# Nanobody variants against the Desulfurella ATP synthase epsilon chain

Target, the ATP synthase epsilon chain from Desulfurella: MEKINCTIVTPEKLIVSKEVDQVIAPGIVGEFGVLPNHVPFISILDVGVVKLFYDNLQDKYVVAGGYLEFDNNVANILCDEVFTKDNVTKEEANKALSELESKLNEEKPNTSEYENINKDLLKYKYILNVLFEGEK

Starting nanobody (numbered sequentially, not by an antibody scheme): QWQLVESGGGLVQAGGSLRLSCTASGFTFSDNLMGWYRQTAGNEREWVAFILALGVTIYADSVKGRFTISRDNAKNTVYLQMNSLKPEDTAVYYCATTDGSGPEELSWGQGTPVTVSS

Every structure and binding outcome here was computed, with no affinity measurements behind any of them.

## Candidate 1: T98->R/G100->Y

The CDR3 double swap T98->R/G100->Y ranked worse than the starting nanobody. Binder T98 had rested against target T7, while G100 only grazed target S17. The variant could not be placed reliably, so crowding by the larger side chains was only a possible explanation, and neither swap could be blamed alone. The start remained the current lead.

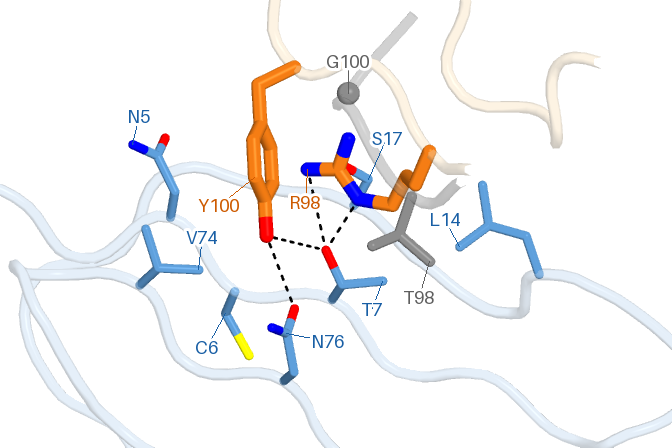
T98->R/G100->Y near target T7, L14, S17 and N76, with old side chains in gray, new ones in orange and target residues in blue. In every panel, a dashed line is a polar contact in that particular model; the text goes by what most predictions agree on, which may be fewer bonds.

## Candidate 2: A53->N

A53->N, in CDR2, was predicted to bind worse and was dropped. The alanine had hydrogen-bonded to target E69 through its backbone. Asparagine could in principle keep that bond, so its larger, polar side chain may have fitted poorly, although there was no dependable pose to confirm this.

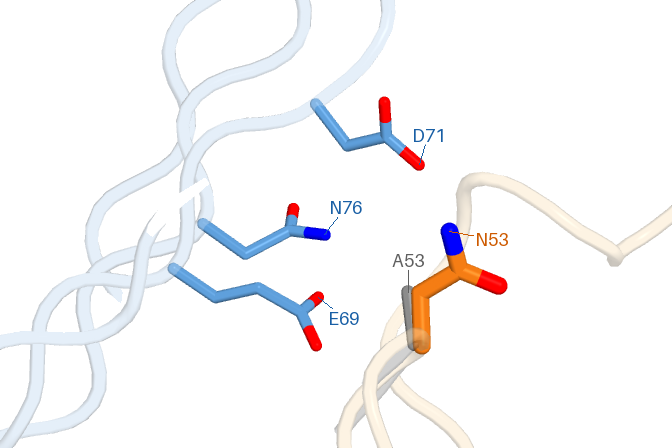
A53->N beside target E69, D71 and N76.

## Candidate 3: T98->P

With T98->P in CDR3, the nanobody ranked far worse, and the current lead stayed. Threonine had leaned on target T7, whereas the proline's contacts were uncertain. Proline restricts the backbone and removes its amide hydrogen, which this version of the loop may have tolerated badly.

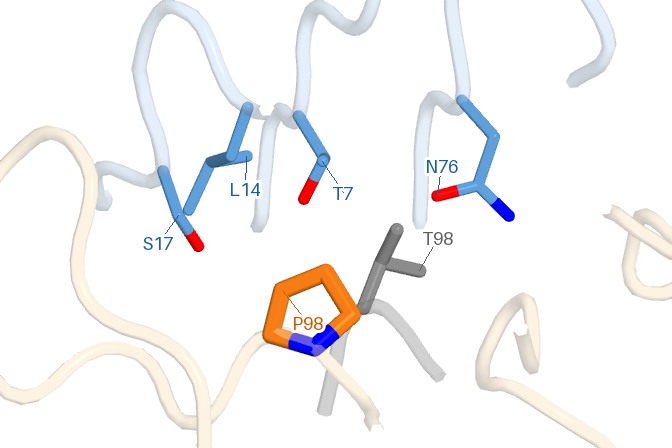
T98->P with target T7, L14, S17 and N76.

## Candidate 4: D31->S/L54->D

D31->S/L54->D, spanning CDR1 and CDR2, made binding far less likely by the model and was not kept. Binder D31 had touched target V74 and made a backbone hydrogen bond to target N76. Binder L54 had nestled against target I42, E69 and D71, with its backbone bonded to E69.

No convincing complex emerged. An aspartate beside the acidic target E69 and D71 would plausibly be repelled, but the effects of the two swaps were not separated.

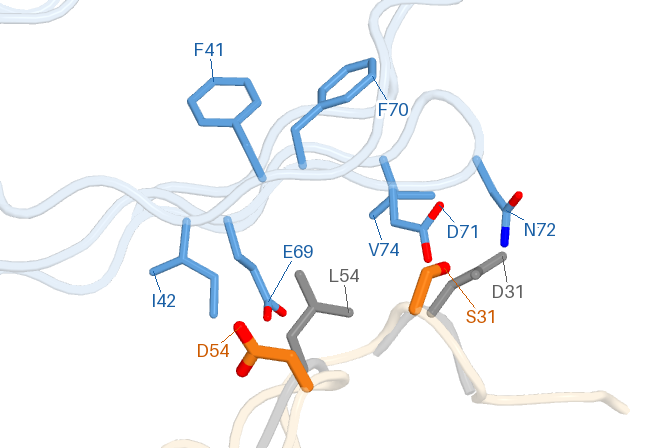
D31->S/L54->D laid onto the earlier design's pose, near target I42, E69, D71 and V74.

## Candidate 5: T98->S

The CDR3 swap T98->S was expected to hurt binding and was set aside. Serine keeps threonine's hydroxyl but lacks its methyl group, so it may have offered less surface to target T7 or less support to the loop. The pose was too uncertain to tell.

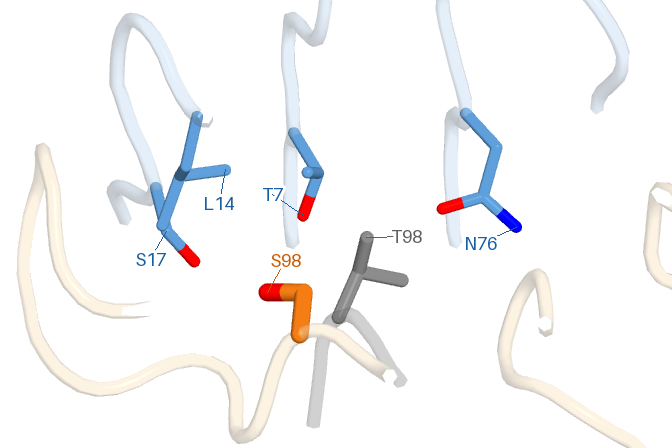
T98->S near target T7, L14, S17 and N76.

## Candidate 6: L54->S

On its own, L54->S in CDR2 ranked far worse, so leucine stayed. The model found no trustworthy binding mode. Serine is too short to cover target I42, E69 and D71 as leucine had, which suggested that losing nonpolar bulk here was costly even without adding a negative charge.

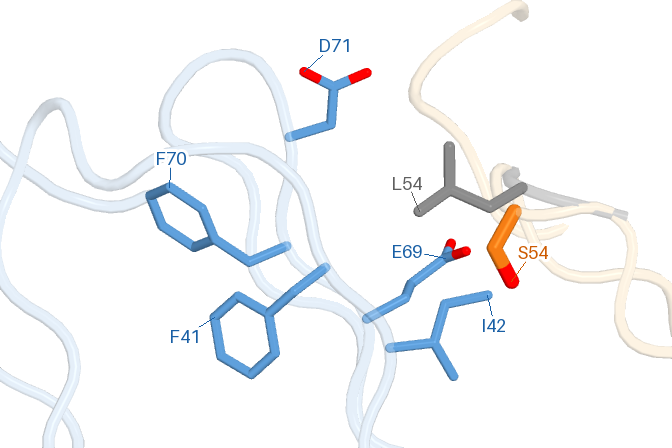
L54->S laid onto the earlier design's pose, beside target I42, E69 and D71.

## Candidate 7: G100->R/E104->L

The CDR3 double swap G100->R/E104->L was predicted to bind better and became the current lead. Where glycine had only brushed target S17, binder R100 lay against target T7, hydrogen-bonded to target N76 and made a backbone hydrogen bond with S17. Binder E104 had skimmed target K13, L14 and I15, but leucine settled along target L14, I15, V16 and S17. Meanwhile, binder T98 lost its contact with target T7.

Leucine probably suited that largely nonpolar strand better than a carboxylate did, and arginine had the reach to find polar partners. This candidate alone could not divide the credit.

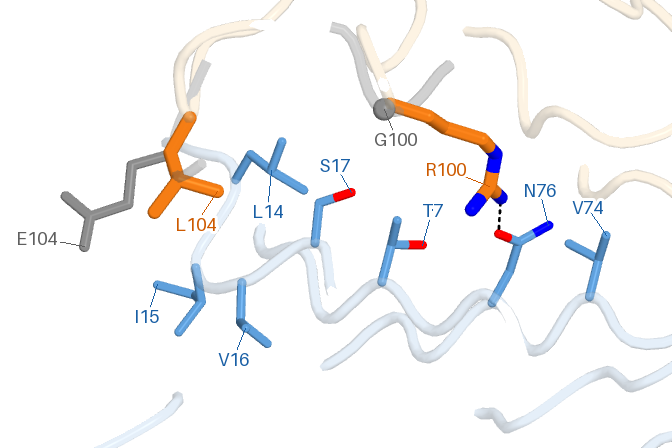
G100->R/E104->L with target T7, N76 and the stretch from L14 to S17.

## Candidate 8: R100->F

R100->F ranked worse than the current lead, which kept its arginine. Phenylalanine still met target T7, but the hydrogen bonds to target N76 and S17 disappeared. Bulk alone therefore seemed insufficient at this CDR3 position, where a side chain able to donate hydrogen bonds better matched the polar surroundings.

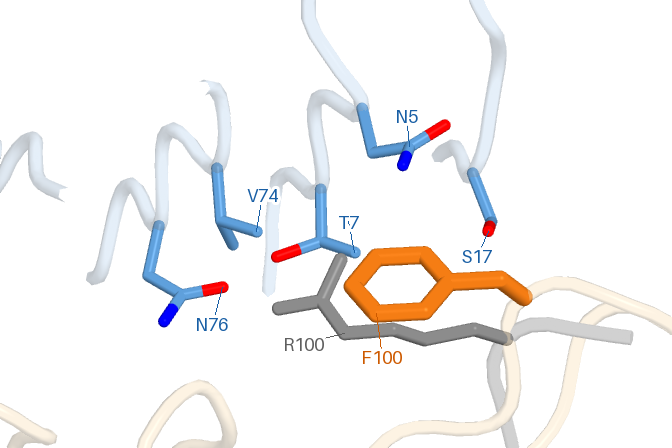
R100->F among target T7, S17 and N76.

## Candidate 9: D31->R

Reversing a CDR1 charge with D31->R was expected to hurt, and the swap was not carried forward. Arginine preserved the contact with target V74 and the backbone bond to target N76, and it also reached target N72. The contacts did not explain the decline.

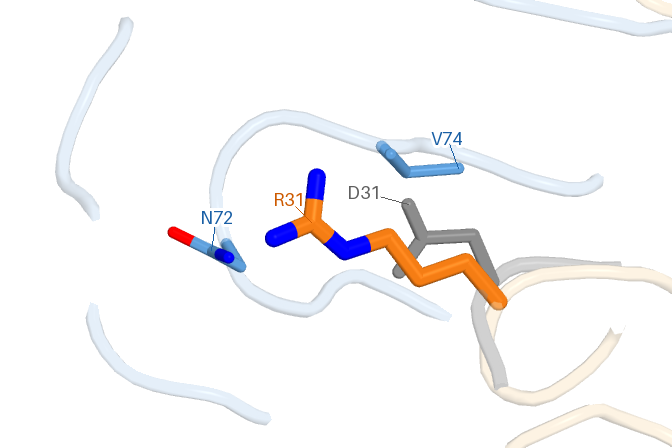
D31->R next to target N72 and V74.

## Candidate 10: D31->N/L106->V

The nanobody carrying D31->N/L106->V was predicted to bind far worse and was discarded. In CDR1, asparagine reproduced aspartate's contacts with target V74 and N76. In CDR3, L106 had lightly touched target V9 and P11, whereas valine sat against target L14.

Elsewhere, binder T98 lost the contact it now had with target L14, and binder R100 lost its packing against target T7 and its backbone bond with target S17. That hinted at a shift across CDR3, though neither swap was tested alone.

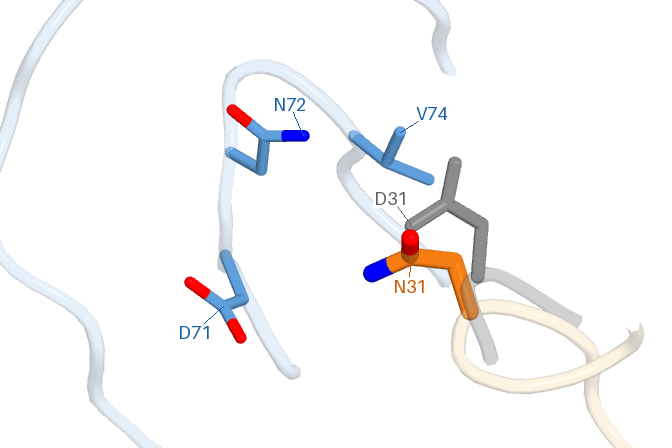
The D31->N swap beside target D71, N72 and V74.

## Candidate 11: D31->T/L52->H

D31->T/L52->H ranked far worse, leaving the current lead in place. Binder D31 had engaged target V74 and N76, and L52 in CDR2 had fitted against target Y67, E69 and L78. No reliable pose remained. A polar histidine may have been a poor partner for that partly hydrophobic patch, but the CDR1 swap could also have contributed.

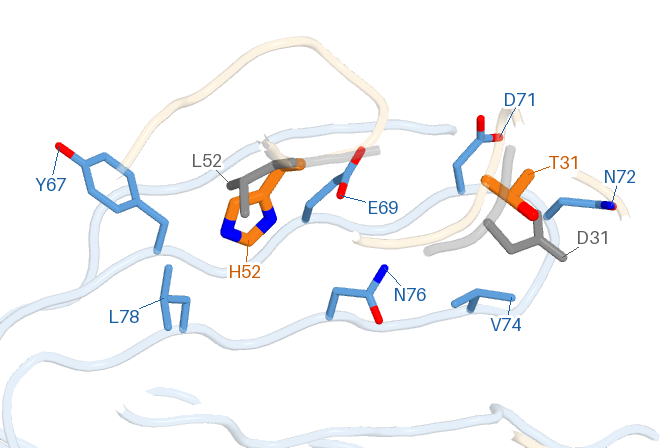
D31->T/L52->H with target Y67, E69, V74, N76 and L78.

## Candidate 12: L54->Y

L54->Y left the nanobody much less likely to bind, by the model, and was rejected. Leucine's fit against target I42, E69 and D71 gave way to an uncertain pose. Since small serine and large tyrosine both fared badly, this CDR2 site appeared to need a nonpolar side chain of about leucine's size and shape.

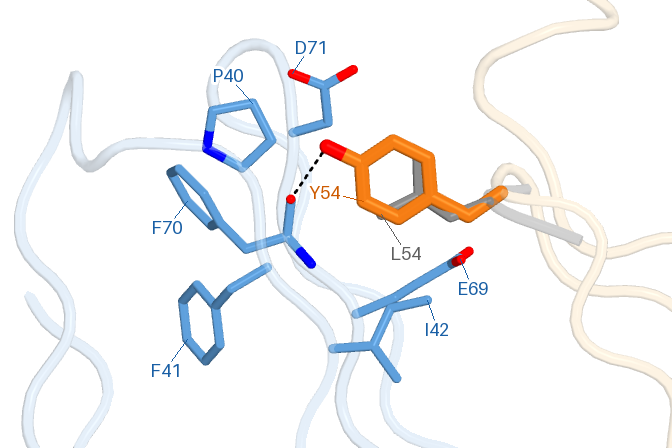
L54->Y near target F41, I42, E69 and D71.

## Candidate 13: L104->F

L104->F in CDR3 was predicted to bind worse, so leucine was retained. The ring still touched target L14, V16 and S17 but no longer I15, and binder R100 lost its backbone bond with target S17. Both side chains are hydrophobic, so the branched leucine probably followed the strand's shape more closely.

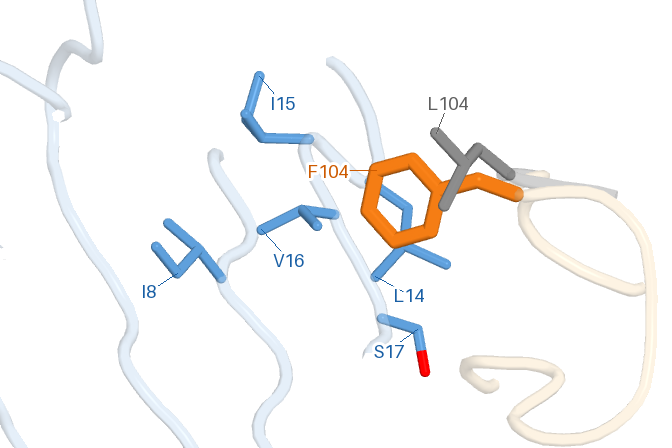
L104->F along target L14, I15, V16 and S17.

## Candidate 14: L106->F

L106->F in CDR3 was expected to help, and it joined R100 and L104 in the current lead. Leucine had only just reached target V9 and P11, while phenylalanine pressed against target V9 and K13. The larger ring likely filled spare room, with valine and the hydrocarbon part of lysine offering suitable surfaces.

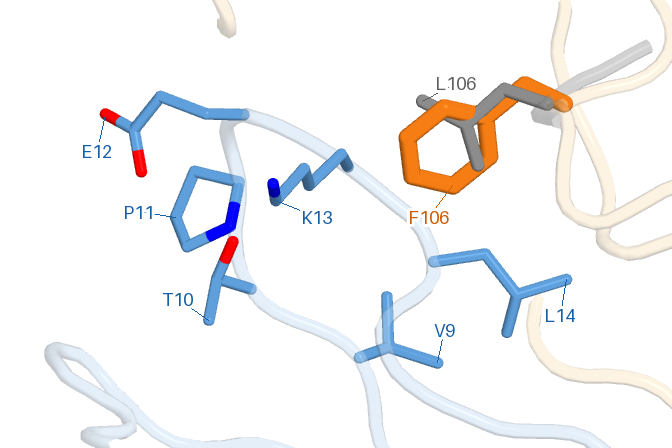
L106->F beside target V9, P11, K13 and L14.

## Candidate 15: F50->M

The CDR2 swap F50->M ranked about the same and was not adopted. Phenylalanine had contacted target P11 and L78, and methionine kept only L78. Binder F106 picked up target E12, while binder R100 stopped packing against target T7. These changes may have offset one another, with either hydrophobic side chain serving adequately.

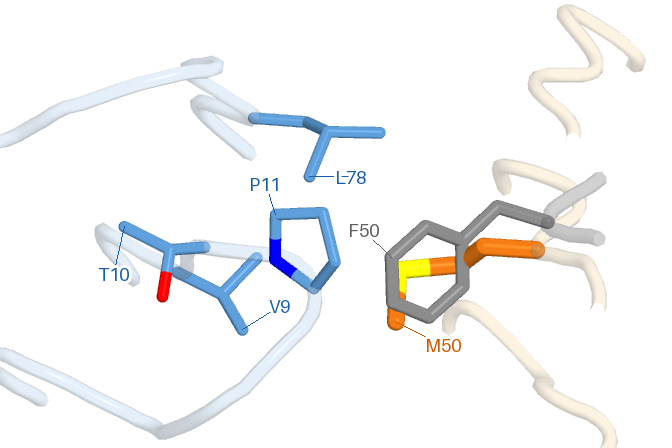
F50->M with target V9, P11 and L78.

## Candidate 16: T98->P

T98->P, now made alongside binder R100, L104 and F106, ranked better and became the current lead. Threonine had been touching target V9 and L14, and proline kept both while adding target T7. Binder F106 also gained target L14. Binder R100 gave up its backbone bond with target S17, so that bond was apparently dispensable.

The same swap had ranked far worse in candidate 3. The intervening CDR3 swaps had plausibly positioned the loop so that a rigid proline now supported its fit.

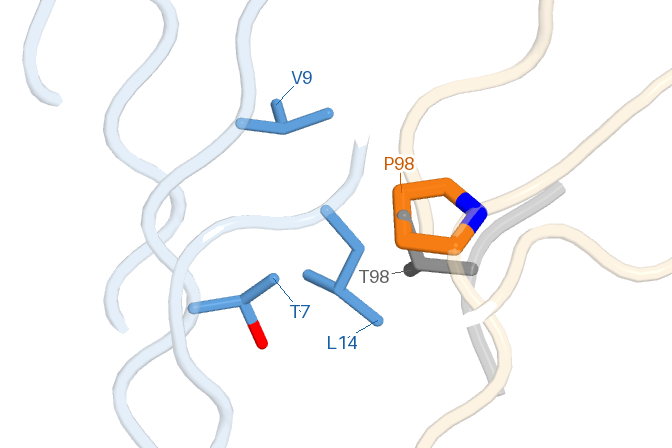
T98->P near target T7, V9 and L14.

## Candidate 17: D99->S

Predicted binding was essentially unchanged by D99->S, and the current lead stood. Aspartate had made only glancing contact with target L14, and serine merely brushed target L14 and S17. This CDR3 side chain seemed to contribute little to the interface.

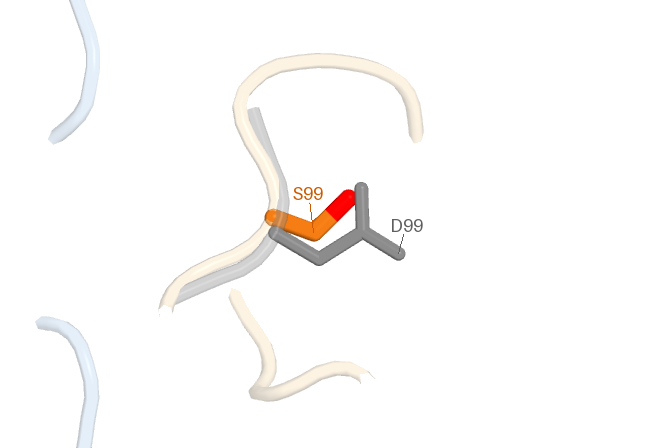
D99->S, with no target residue close enough to be drawn.

## The best design and what the target favored

Candidate 16 was the best overall. It carried T98->P/G100->R/E104->L/L106->F, ranked far better than the start and had a confidently modelled interface.

Final sequence: QWQLVESGGGLVQAGGSLRLSCTASGFTFSDNLMGWYRQTAGNEREWVAFILALGVTIYADSVKGRFTISRDNAKNTVYLQMNSLKPEDTAVYYCATPDRSGPLEFSWGQGTPVTVSS

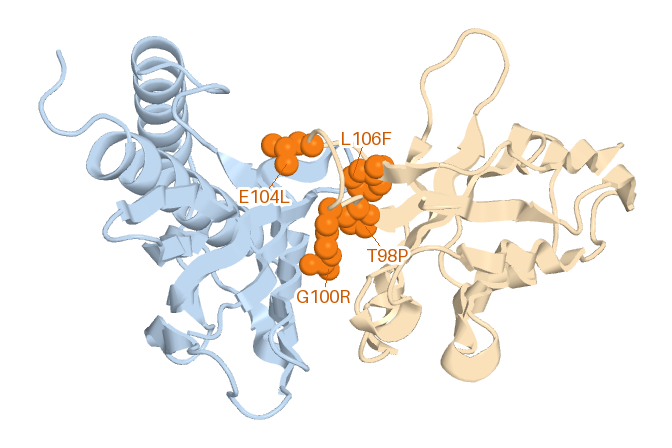
The whole final complex, with the target in pale blue, the binder in pale orange and side chains that differ from the start as orange spheres.

The predictions favored a hydrophobic CDR2, with binder F50, L52, L54, V56 and I58 covering the target strands around I42, Y67, E69 and L78. Leucine was strongly preferred to serine or tyrosine at position 54, while position 50 accepted methionine. Backbone hydrogen bonds tied binder A53 and L54 to target E69, and binder D31 to target N76. The binder's framework aromatics Y37 and W47 met target P11, though they were never varied.

In CDR3, the model preferred a long hydrogen-bond donor, R100, for target T7 and N76, a branched aliphatic L104 along target L14 to S17, and an aromatic F106 against target V9, K13 and L14. Proline at binder position 98 was favored once those residues were present.

The predictions argued against small polar or bulky aromatic replacements at binder position 54, asparagine at 53, arginine at 31, phenylalanine at 100 or 104, and serine or proline at 98 in the starting loop.